# Shaping a nanobody against Exodeoxyribonuclease III

The target is Exodeoxyribonuclease III, a DNA repair enzyme, from Betaproteobacteria.

Target sequence: MKIATWNVNSIKVRLEHLIKWMDLARIDAVVLQETKTVDELFPLAELQAAGFDAVFLGQKTYNGVALVTRKNTIRSVSDVVYNIPGYPDEQKRMIAADIKHVSGTKLRFAGVYVPNGTELGSNRYLYKLDWMSALTTWVREQLQSKTPLVLAGDFNVAPTDADVWDPEAWKGNLLVSPPEREAFERLIKAGLVDTWSLGLHAPETYSWWDYRQAGFEKNHGLRIDHVLASFDIAERIGEVTIDTVPRAWEKPSDHAPVVVVID

Starting nanobody: QVQLQESGGGLVQPGGSLRLSCAASGSTFRPIRMGWYRQAPGKQRELVAAIVFKDRTRYADSVKGRFTISRDNAKNTVYLQMNSLKPEDTAVYYCTAHALGEVGDYWGQGTQVTVSS

The two are predicted to dock like this:
Amino acid sequence: MKIATWNVNSIKVRLEHLIKWMDLARIDAVVLQETKTVDELFPLAELQAAGFDAVFLGQKTYNGVALVTRKNTIRSVSDVVYNIPGYPDEQKRMIAADIKHVSGTKLRFAGVYVPNGTELGSNRYLYKLDWMSALTTWVREQLQSKTPLVLAGDFNVAPTDADVWDPEAWKGNLLVSPPEREAFERLIKAGLVDTWSLGLHAPETYSWWDYRQAGFEKNHGLRIDHVLASFDIAERIGEVTIDTVPRAWEKPSDHAPVVVVID
Amino acid sequence: QVQLQESGGGLVQPGGSLRLSCAASGSTFRPIRMGWYRQAPGKQRELVAAIVFKDRTRYADSVKGRFTISRDNAKNTVYLQMNSLKPEDTAVYYCTAHALGEVGDYWGQGTQVTVSS
């Protein structure tokens, strides 16, 4: 079973990339961020024609999340959760569902688009930290279930200096500030494993590069897209990769997908 | 406050063998992955071998068939058996570990391996 997270930076712009990539990489289920479309305009019919199904939560211009599943290999999608329960928010940033793979594997797959925070100490930065606290509360509740949890998405946090191309230049900046890293650490301490930690990877492996100043070509990136897993499913993870193939395509997203193989 | 201590490095002739050890110390250390990286002068640090859940192992292509990673859970120690050593295996070898419930990795200070005639 292959699952993934991908910030597509508009589903309408990246629809052909998504379909092509899901087939090339043989993806069974993916959570998407920055779909940037209202639900009425989400390209469900086009995805269904390509052999996929989807649940989605979107808004005009900004944000939006989706779960896209391969019909032939994902047997069911149920118990869909829209945004963080108990945390009223107009921004569309979380979707979760129980999925069952044809192999018999069952898990709760949650996709998140964590607030960027914009500027240190701003109201948007405080919103980011508050939102992550609410997410951690919800995660603790999910971990009391017998169903394994996978929490994946664009976290807008580079957890360590190894996740930053120039950690000295980035020190104290947005995405790497101590409060943001501590909020991410609380998710890990709540009972999740960063699946990236289960492998050994080449140095300077990232998931996001600014479009400007040849960031991708120079590998001036951050690792801000993560797949976190409860311990019971983490034991079954065989491979974790960041797939840079679609990042090298024409008019790409600024993010690469993160792929996890569950044995 | 986990500490990783490497040992077993040294000078060896081509075709020789060495066994590296890495002992983890600390109160409630629960490693979910342990491994070895190496860094030769003027080169980037590279993966050598890892051992993860259920003793699953991974190796770099350059060492596969010559190096073997293993662990002793009772001693909280990981080993790297290095056979058929070549001059290109000359590097500082670093032990690394990742603990359950933590972000980031622990690293040892490194041990020098020199393969020279």
């Amino acid at each position: 079973m292959k699952i993934a997270t991908w910030n597509v930076n508009s589903i309408k712009v990246r629809l052909e990339h998504l379909i092509k990539w899901m087939d090339l990489a043989r993806i069974d289920a993916v959570v998407l961020q920055e779909t940037k479309t209202v639900d009425e305009l989400f390209p469900l019919a086009e995805l269904q024609a390509a052999g996929f199904d989807a649940v989605f939560l979107g808004q005009k211009t900004y944000n939006g999340v989706a779960l896209v599943t391969r019909k032939n290999t994902i047997r069911s999608v149920s118990d869909v959760v829209y945004n963080i329960p108990g945390y009223p928010d107009e921004q569309k940033r979380m979707i979760a569902a129980d999925i069952k793979h044809v192999s018999g594997t069952k898990l709760r797959f949650a996709g998140v688009y964590v607030p960027n925070g914009t500027e240190l100490g701003s109201n948007r930065y405080l919103y980011k930290l508050d939102w992550m606290s609410a997410l951690t509360t919800w995660v603790r509740e999910q971990l009391q279930s017998k169903t394994p949890l996978v929490l994946a998405g664009d976290f807008n946090v580079a957890p360590t200096d190894a996740d930053v191309w120039d950690p000295e230049a980035w020190k104290g900046n947005l995405l790497v500030s101590p409060p943001e890293r501590e909020a991410f650490e609380r998710l890990i301490k709540a009972g999740l494993v960063d699946t990236w930690s289960l492998g050994l990877h080449a140095p300077e492996t990232y998931s996001w590069w600014d479009y400007r100043q040849a960031g991708f070509e120079k590998n001036h990136g951050l690792r801000i897209d993560h797949v976190l897993a409860s311990f019971d499913i983490a034991e079954r993870i065989g491979e974790v990769t960041i797939d840079t193939v679609p990042r090298a395509w024409e008019k790409p997203s600024d993010h690469a997908p993160v792929v996890v193989v569950i044995d | 406050q986990v500490q990783l201590q490497e040992s077993g490095g040294g000078l060896v002739q081509p075709g020789g063998s060495l066994r590296l050890s890495c002992a983890a110390s600390g109160s409630t250390f629960r490693p979910i992955r342990m491994g070895w990286y190496r860094q030769a002068p003027g080169k980037q640090r590279e993966l050598v071998a890892a051992i993860v859940f259920k003793d699953r192992t991974r190796y770099a292509d350059s060492v596969k068939g010559r190096f073997t990673i293993s662990r002793d859970n009772a001693k909280n120690t990981v080993y790297l058996q290095m056979n058929s050593l070549k001059p290109e295996d000359t590097a500082v070898y670093y032990c690394t570990a990742h603990a359950l419930g933590e972000v980031g990795d622990y690293w040892g200070q490194g041990t020098q391996v020199t393969v020279s005639s």

Numbering runs sequentially along each chain, without an antibody scheme. Every structure and binding outcome here is a computer prediction, not a laboratory measurement.

The nanobody starts against several target helices and loops. In CDR1, I32 rests on target V193, and R33 hydrogen-bonds to the backbone of target S197. In CDR2, F53 lies against target L198, F231, A234 and E235, while R56 bonds to target I237's backbone. In CDR3, H98 meets target S197, L100 meets target F231, and V103 covers target P159, E185 and I188. Framework L47 touches target L200.

Each variant applies swaps to the current lead, initially this design, and is compared with it.

## Variant 1

Annotation for G35F+A50F+V52F: predicted to be strongly affinity-reducing. In the lead, A50 and V52 only graze target L200 and L198, and G35 has no stable partner. The variant yields no reliable pose, perhaps because three aromatic rings overfill the space.

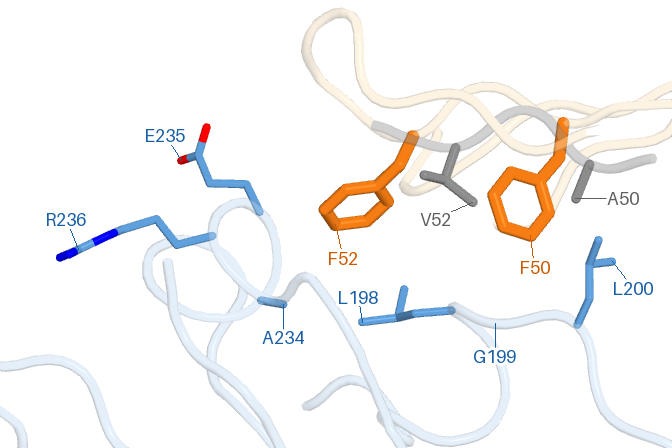
V52F and A50F near target L198 and L200, with old side chains gray, new ones orange and target residues blue. Only one of the repeated predictions is pictured each time, with dashes for its possible hydrogen bonds; the text counts only contacts that most of the models share.

## Variant 2

R33F+G35D+A50L+L100D: a far worse binder in the model. No credible pose emerges. Phenylalanine cannot replace R33's side-chain hydrogen bonding at target S197, and aspartate puts charge where L100 met the nonpolar target F231. Either could contribute.

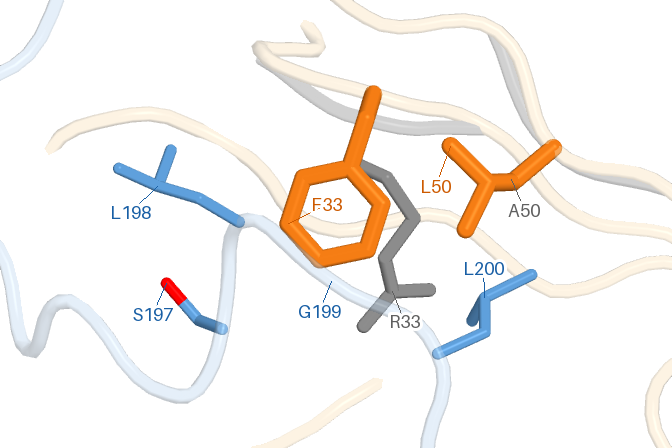
R33F and A50L, overlaid on the earlier design's pose, near target S197 and L200.

## Variant 3

Here is the call for I32L+R56L+E102L: predicted binding is sharply down. L32 adds target L198 and F231 to its V193 contact, and L102, like E102, only brushes target I188. L56, however, loses the bond to target I237's backbone. Extra nonpolar contact apparently cannot make up for that polar anchor.

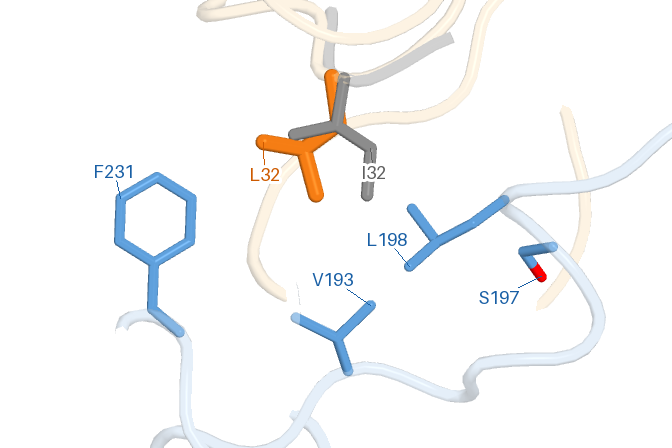
I32L beside target V193, L198 and F231.

## Variant 4

Annotation for F53L+K54R+R56K: predicted to be affinity-enhancing. L53 keeps all four of phenylalanine's partners, and R54 reaches target E235, where K54 had no lasting contact. K56 retains the target I237 bond, adds one to E235's backbone and forms a salt bridge with target D263. V52 also settles onto target L198.

Positive side chains plausibly suit this acidic edge, though no single swap can take the credit. This becomes the current lead.

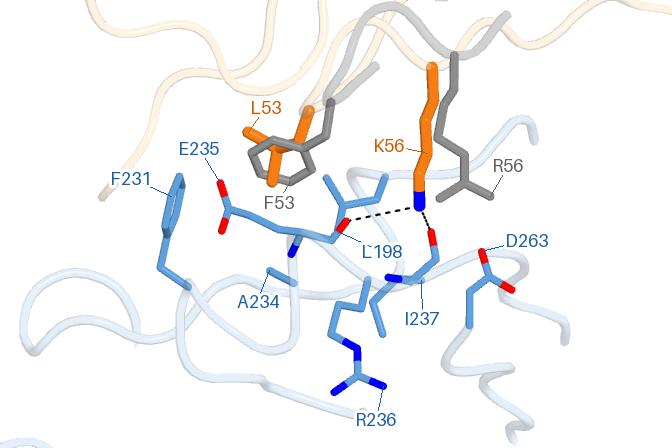
F53L and R56K among target L198, F231, E235, I237 and D263.

## Variant 5

R33G+L53M+R58F+Y59F: a much weaker predicted binder. The model cannot place it with confidence. The swaps remove the arginines that bonded to target backbone at S197 (R33) and G238 (R58), a likelier cause than the milder changes at 53 and 59.

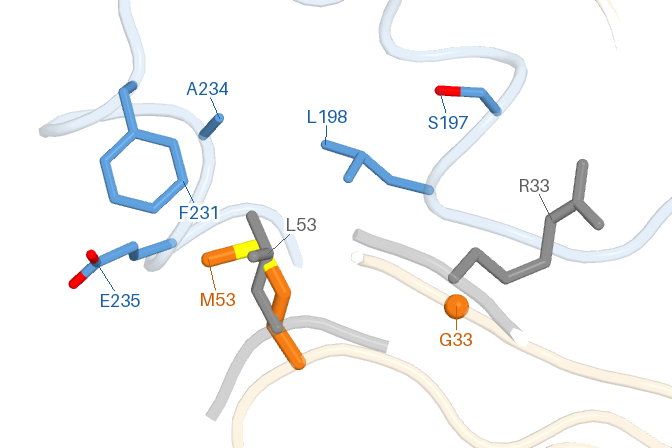
L53M and R33G near target S197, L198 and F231.

## Variant 6

Here is the call for R33H+A50I+V52I+R54S: computed binding is far down. Again the pose is unresolved. Histidine and serine may be too short to reach target S197 and E235 as the arginines did, while the isoleucines may crowd target L200 and L198.

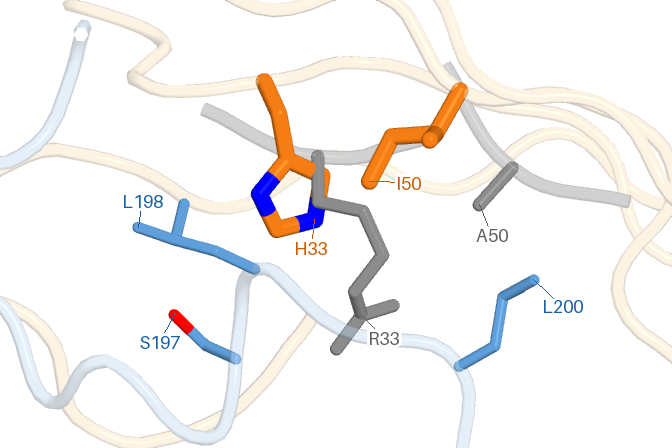
R33H and A50I near target S197, L198 and L200.

## Variant 7

Annotation for R54Y+R58A+Y59F+G101Q: affinity-reducing, by prediction. Y54 still meets target E235, and Q101 gains a bond to target K189's backbone. But A58 gives up target L200 and G238, F59 loses a faint L200 contact, and L53 slips off target A234 and E235. Losing R58, which supplies both a nonpolar stem and a hydrogen-bonding tip, probably matters.

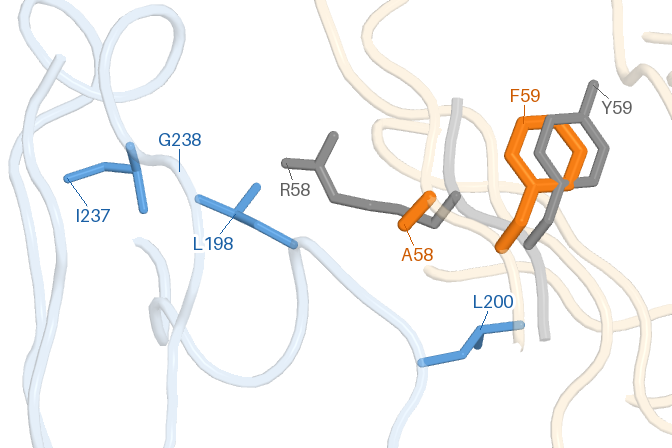
R58A and Y59F near target L200 and G238.

## Variant 8

R33Y+A50Q+R54Q: a far worse binder, as modelled. No dependable pose remains to show contacts at target S197, L200 or E235. Every replacement of R33 so far has ended this way, suggesting that it is an anchor, although other swaps always accompany it.

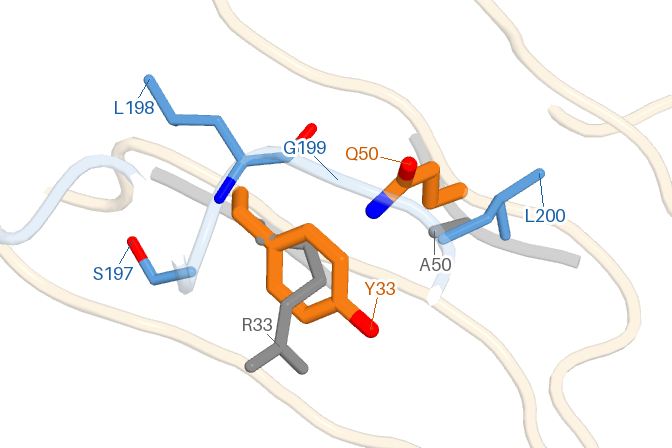
A50Q and R33Y near target S197 and L200.

## Variant 9

Here is the call for I32V+L53S+G101S: expected binding is steeply down. V32 keeps target L198 but loses V193, and S101 picks up target F231. S53 abandons leucine's patch, barely reaching target E235, and neighbors V52, R54 and K56 lose contacts too. Small, polar serine seems unable to seat CDR2 on this largely nonpolar surface.

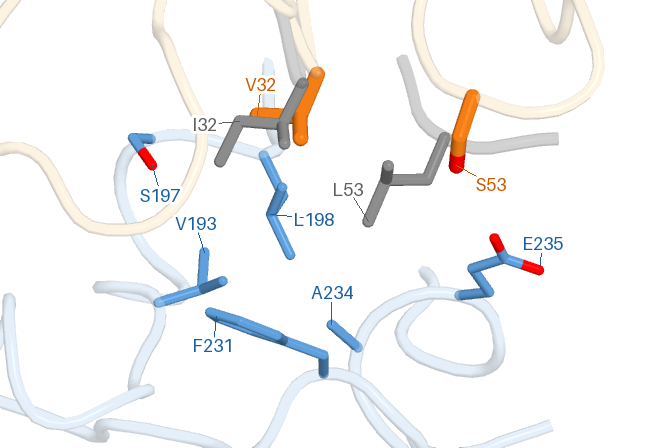
L53S and I32V near target V193, L198, F231 and E235.

## Variant 10

Annotation for I32V+K56R+H98L: predicted to be affinity-reducing. V32 holds target V193 but drops L198. R56 keeps the links to target I237 and D263, trading the E235 bond for contact with target R236. L98 sits more loosely on target S197 than histidine did. These modest losses may add up.

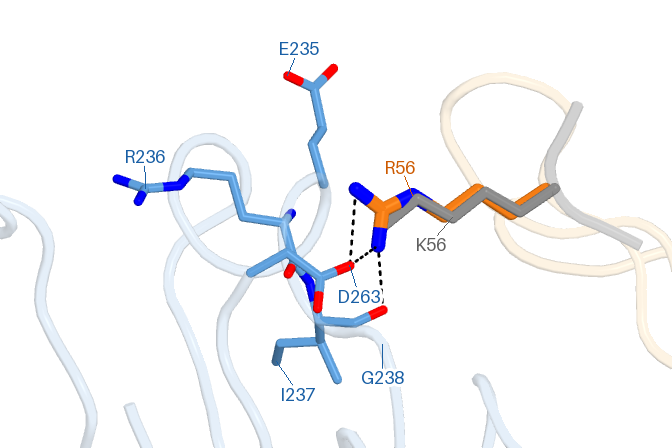
K56R near target E235, R236, I237 and D263.

## Variant 11

A50P+V52P+L53F+Y59I: a much poorer binder in the prediction. P50 still meets target L200, but P52 loosens from target L198, F53 misses target F231 and I59 has no partner. K56 loses both backbone bonds and R58 leaves target L200, despite gains by R33. Prolines restrict the backbone and may distort CDR2.

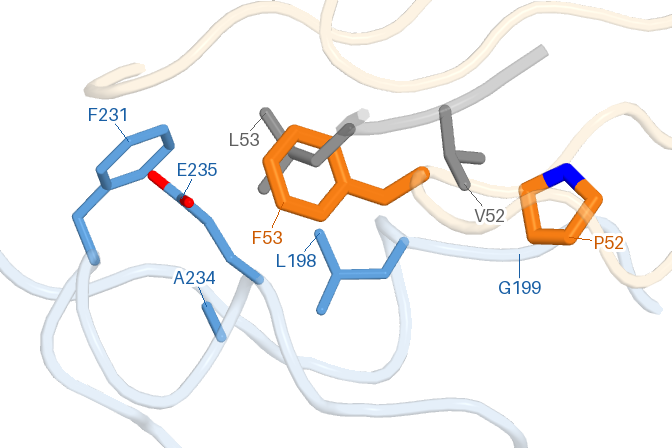
L53F and V52P near target L198, F231 and E235.

## Variant 12

Here is the call for F29P+M34N+H98L+G104H: predicted binding is up. Positions 29 and 34 make no stable target contact before or after, and L98 loosens from target S197. Where G104 only skimmed target T160, H104 rests against it and hydrogen-bonds to target E185. Elsewhere, R30 gains target F231 and R58 bonds to target L198's backbone, while V103 leaves target P159.

Histidine donating a bond to glutamate is the most direct explanation, but the swap is not tested alone. This becomes the current lead.

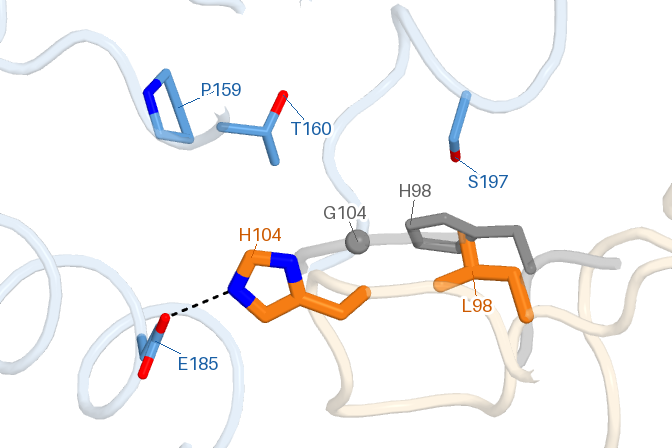
G104H and H98L near target T160, E185 and S197.

## Variant 13

Annotation for A50L+R54T+L100F: computed to be affinity-reducing. L50 presses closer to target L200, and F100 extends from target F231 to G191 and V193. Yet T54 scarcely reaches target E235, R30 leaves target F231, and R33 and Q44 lose their bonds to target S197 and E204. The added bulk may displace existing anchors.

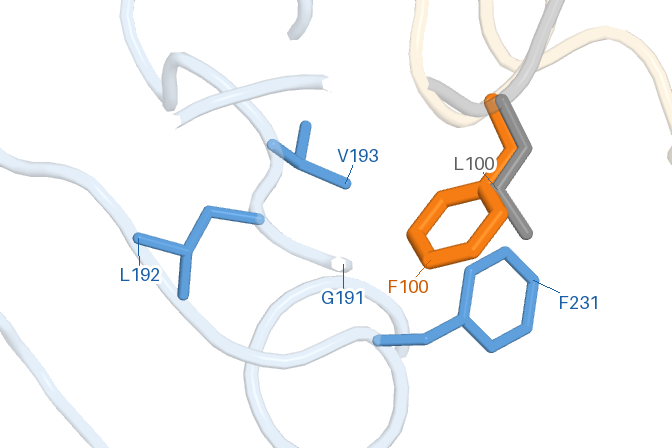
L100F against target G191, V193 and F231.

## Variant 14

R30I+I32V+K56R: essentially no change in predicted binding. I30 still contacts target F231, V32 keeps target V193, and R56 preserves the links to target I237 and D263. Either positive residue appears to serve at 56 here, and the lead stays.

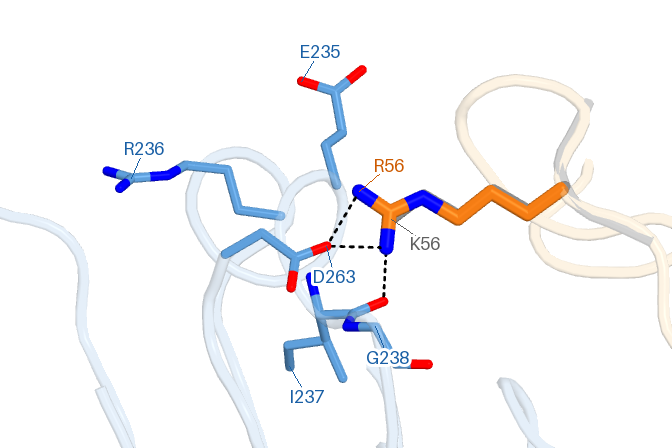
K56R beside target I237 and D263.

## Variant 15

Here is the call for T28I+R30I+I32V: modelled binding is about flat. Position 28 remains out of contact, while I30 and V32 maintain the contacts with target F231 and V193. R30's charge therefore seems dispensable, and the lead is unchanged.

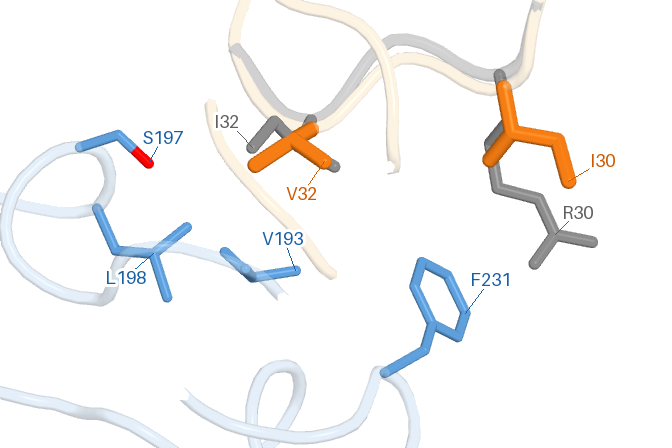
I32V and R30I near target V193 and F231.

## What the target wants

The best design is variant 12, carrying F53L+K54R+R56K and F29P+M34N+H98L+G104H. It has a confidently modelled interface and is predicted to bind far better than the start.

Final sequence: QVQLQESGGGLVQPGGSLRLSCAASGSTPRPIRNGWYRQAPGKQRELVAAIVLRDKTRYADSVKGRFTISRDNAKNTVYLQMNSLKPEDTAVYYCTALALGEVHDYWGQGTQVTVSS

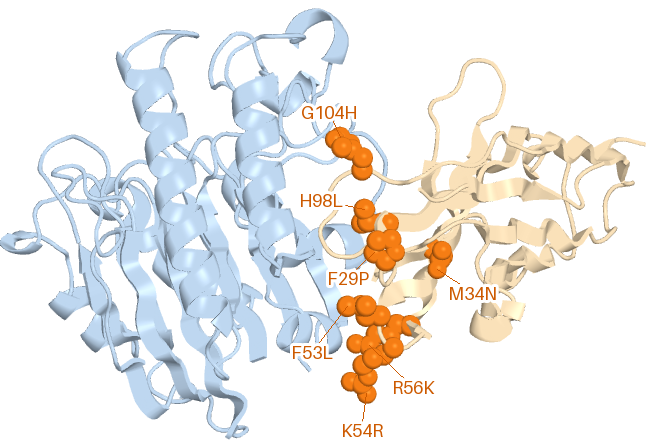
The final complex, with the target pale blue, the binder pale orange and changed side chains as orange spheres.

The predictions favor moderately sized nonpolar side chains over target V193, L198 and F231: isoleucine or valine at binder position 32, V52, L53 and L100. Binder L47 covers target L200, and V103 lies on target F184, E185 and I188.

Around these, they favor polar anchors. Binder R33 and R58 bond to exposed target backbone, R54 lies against target E235, and lysine or arginine at 56 pairs with target D263. Binder H104, E102 and Q44 engage target E185, K189 and E204, respectively.

They disfavor replacing R33 or R58, removing the charge at 56, putting serine at 53, and adding bulk or proline at 50 and 52. Because swaps always come in groups, each of these position-level lessons remains an inference.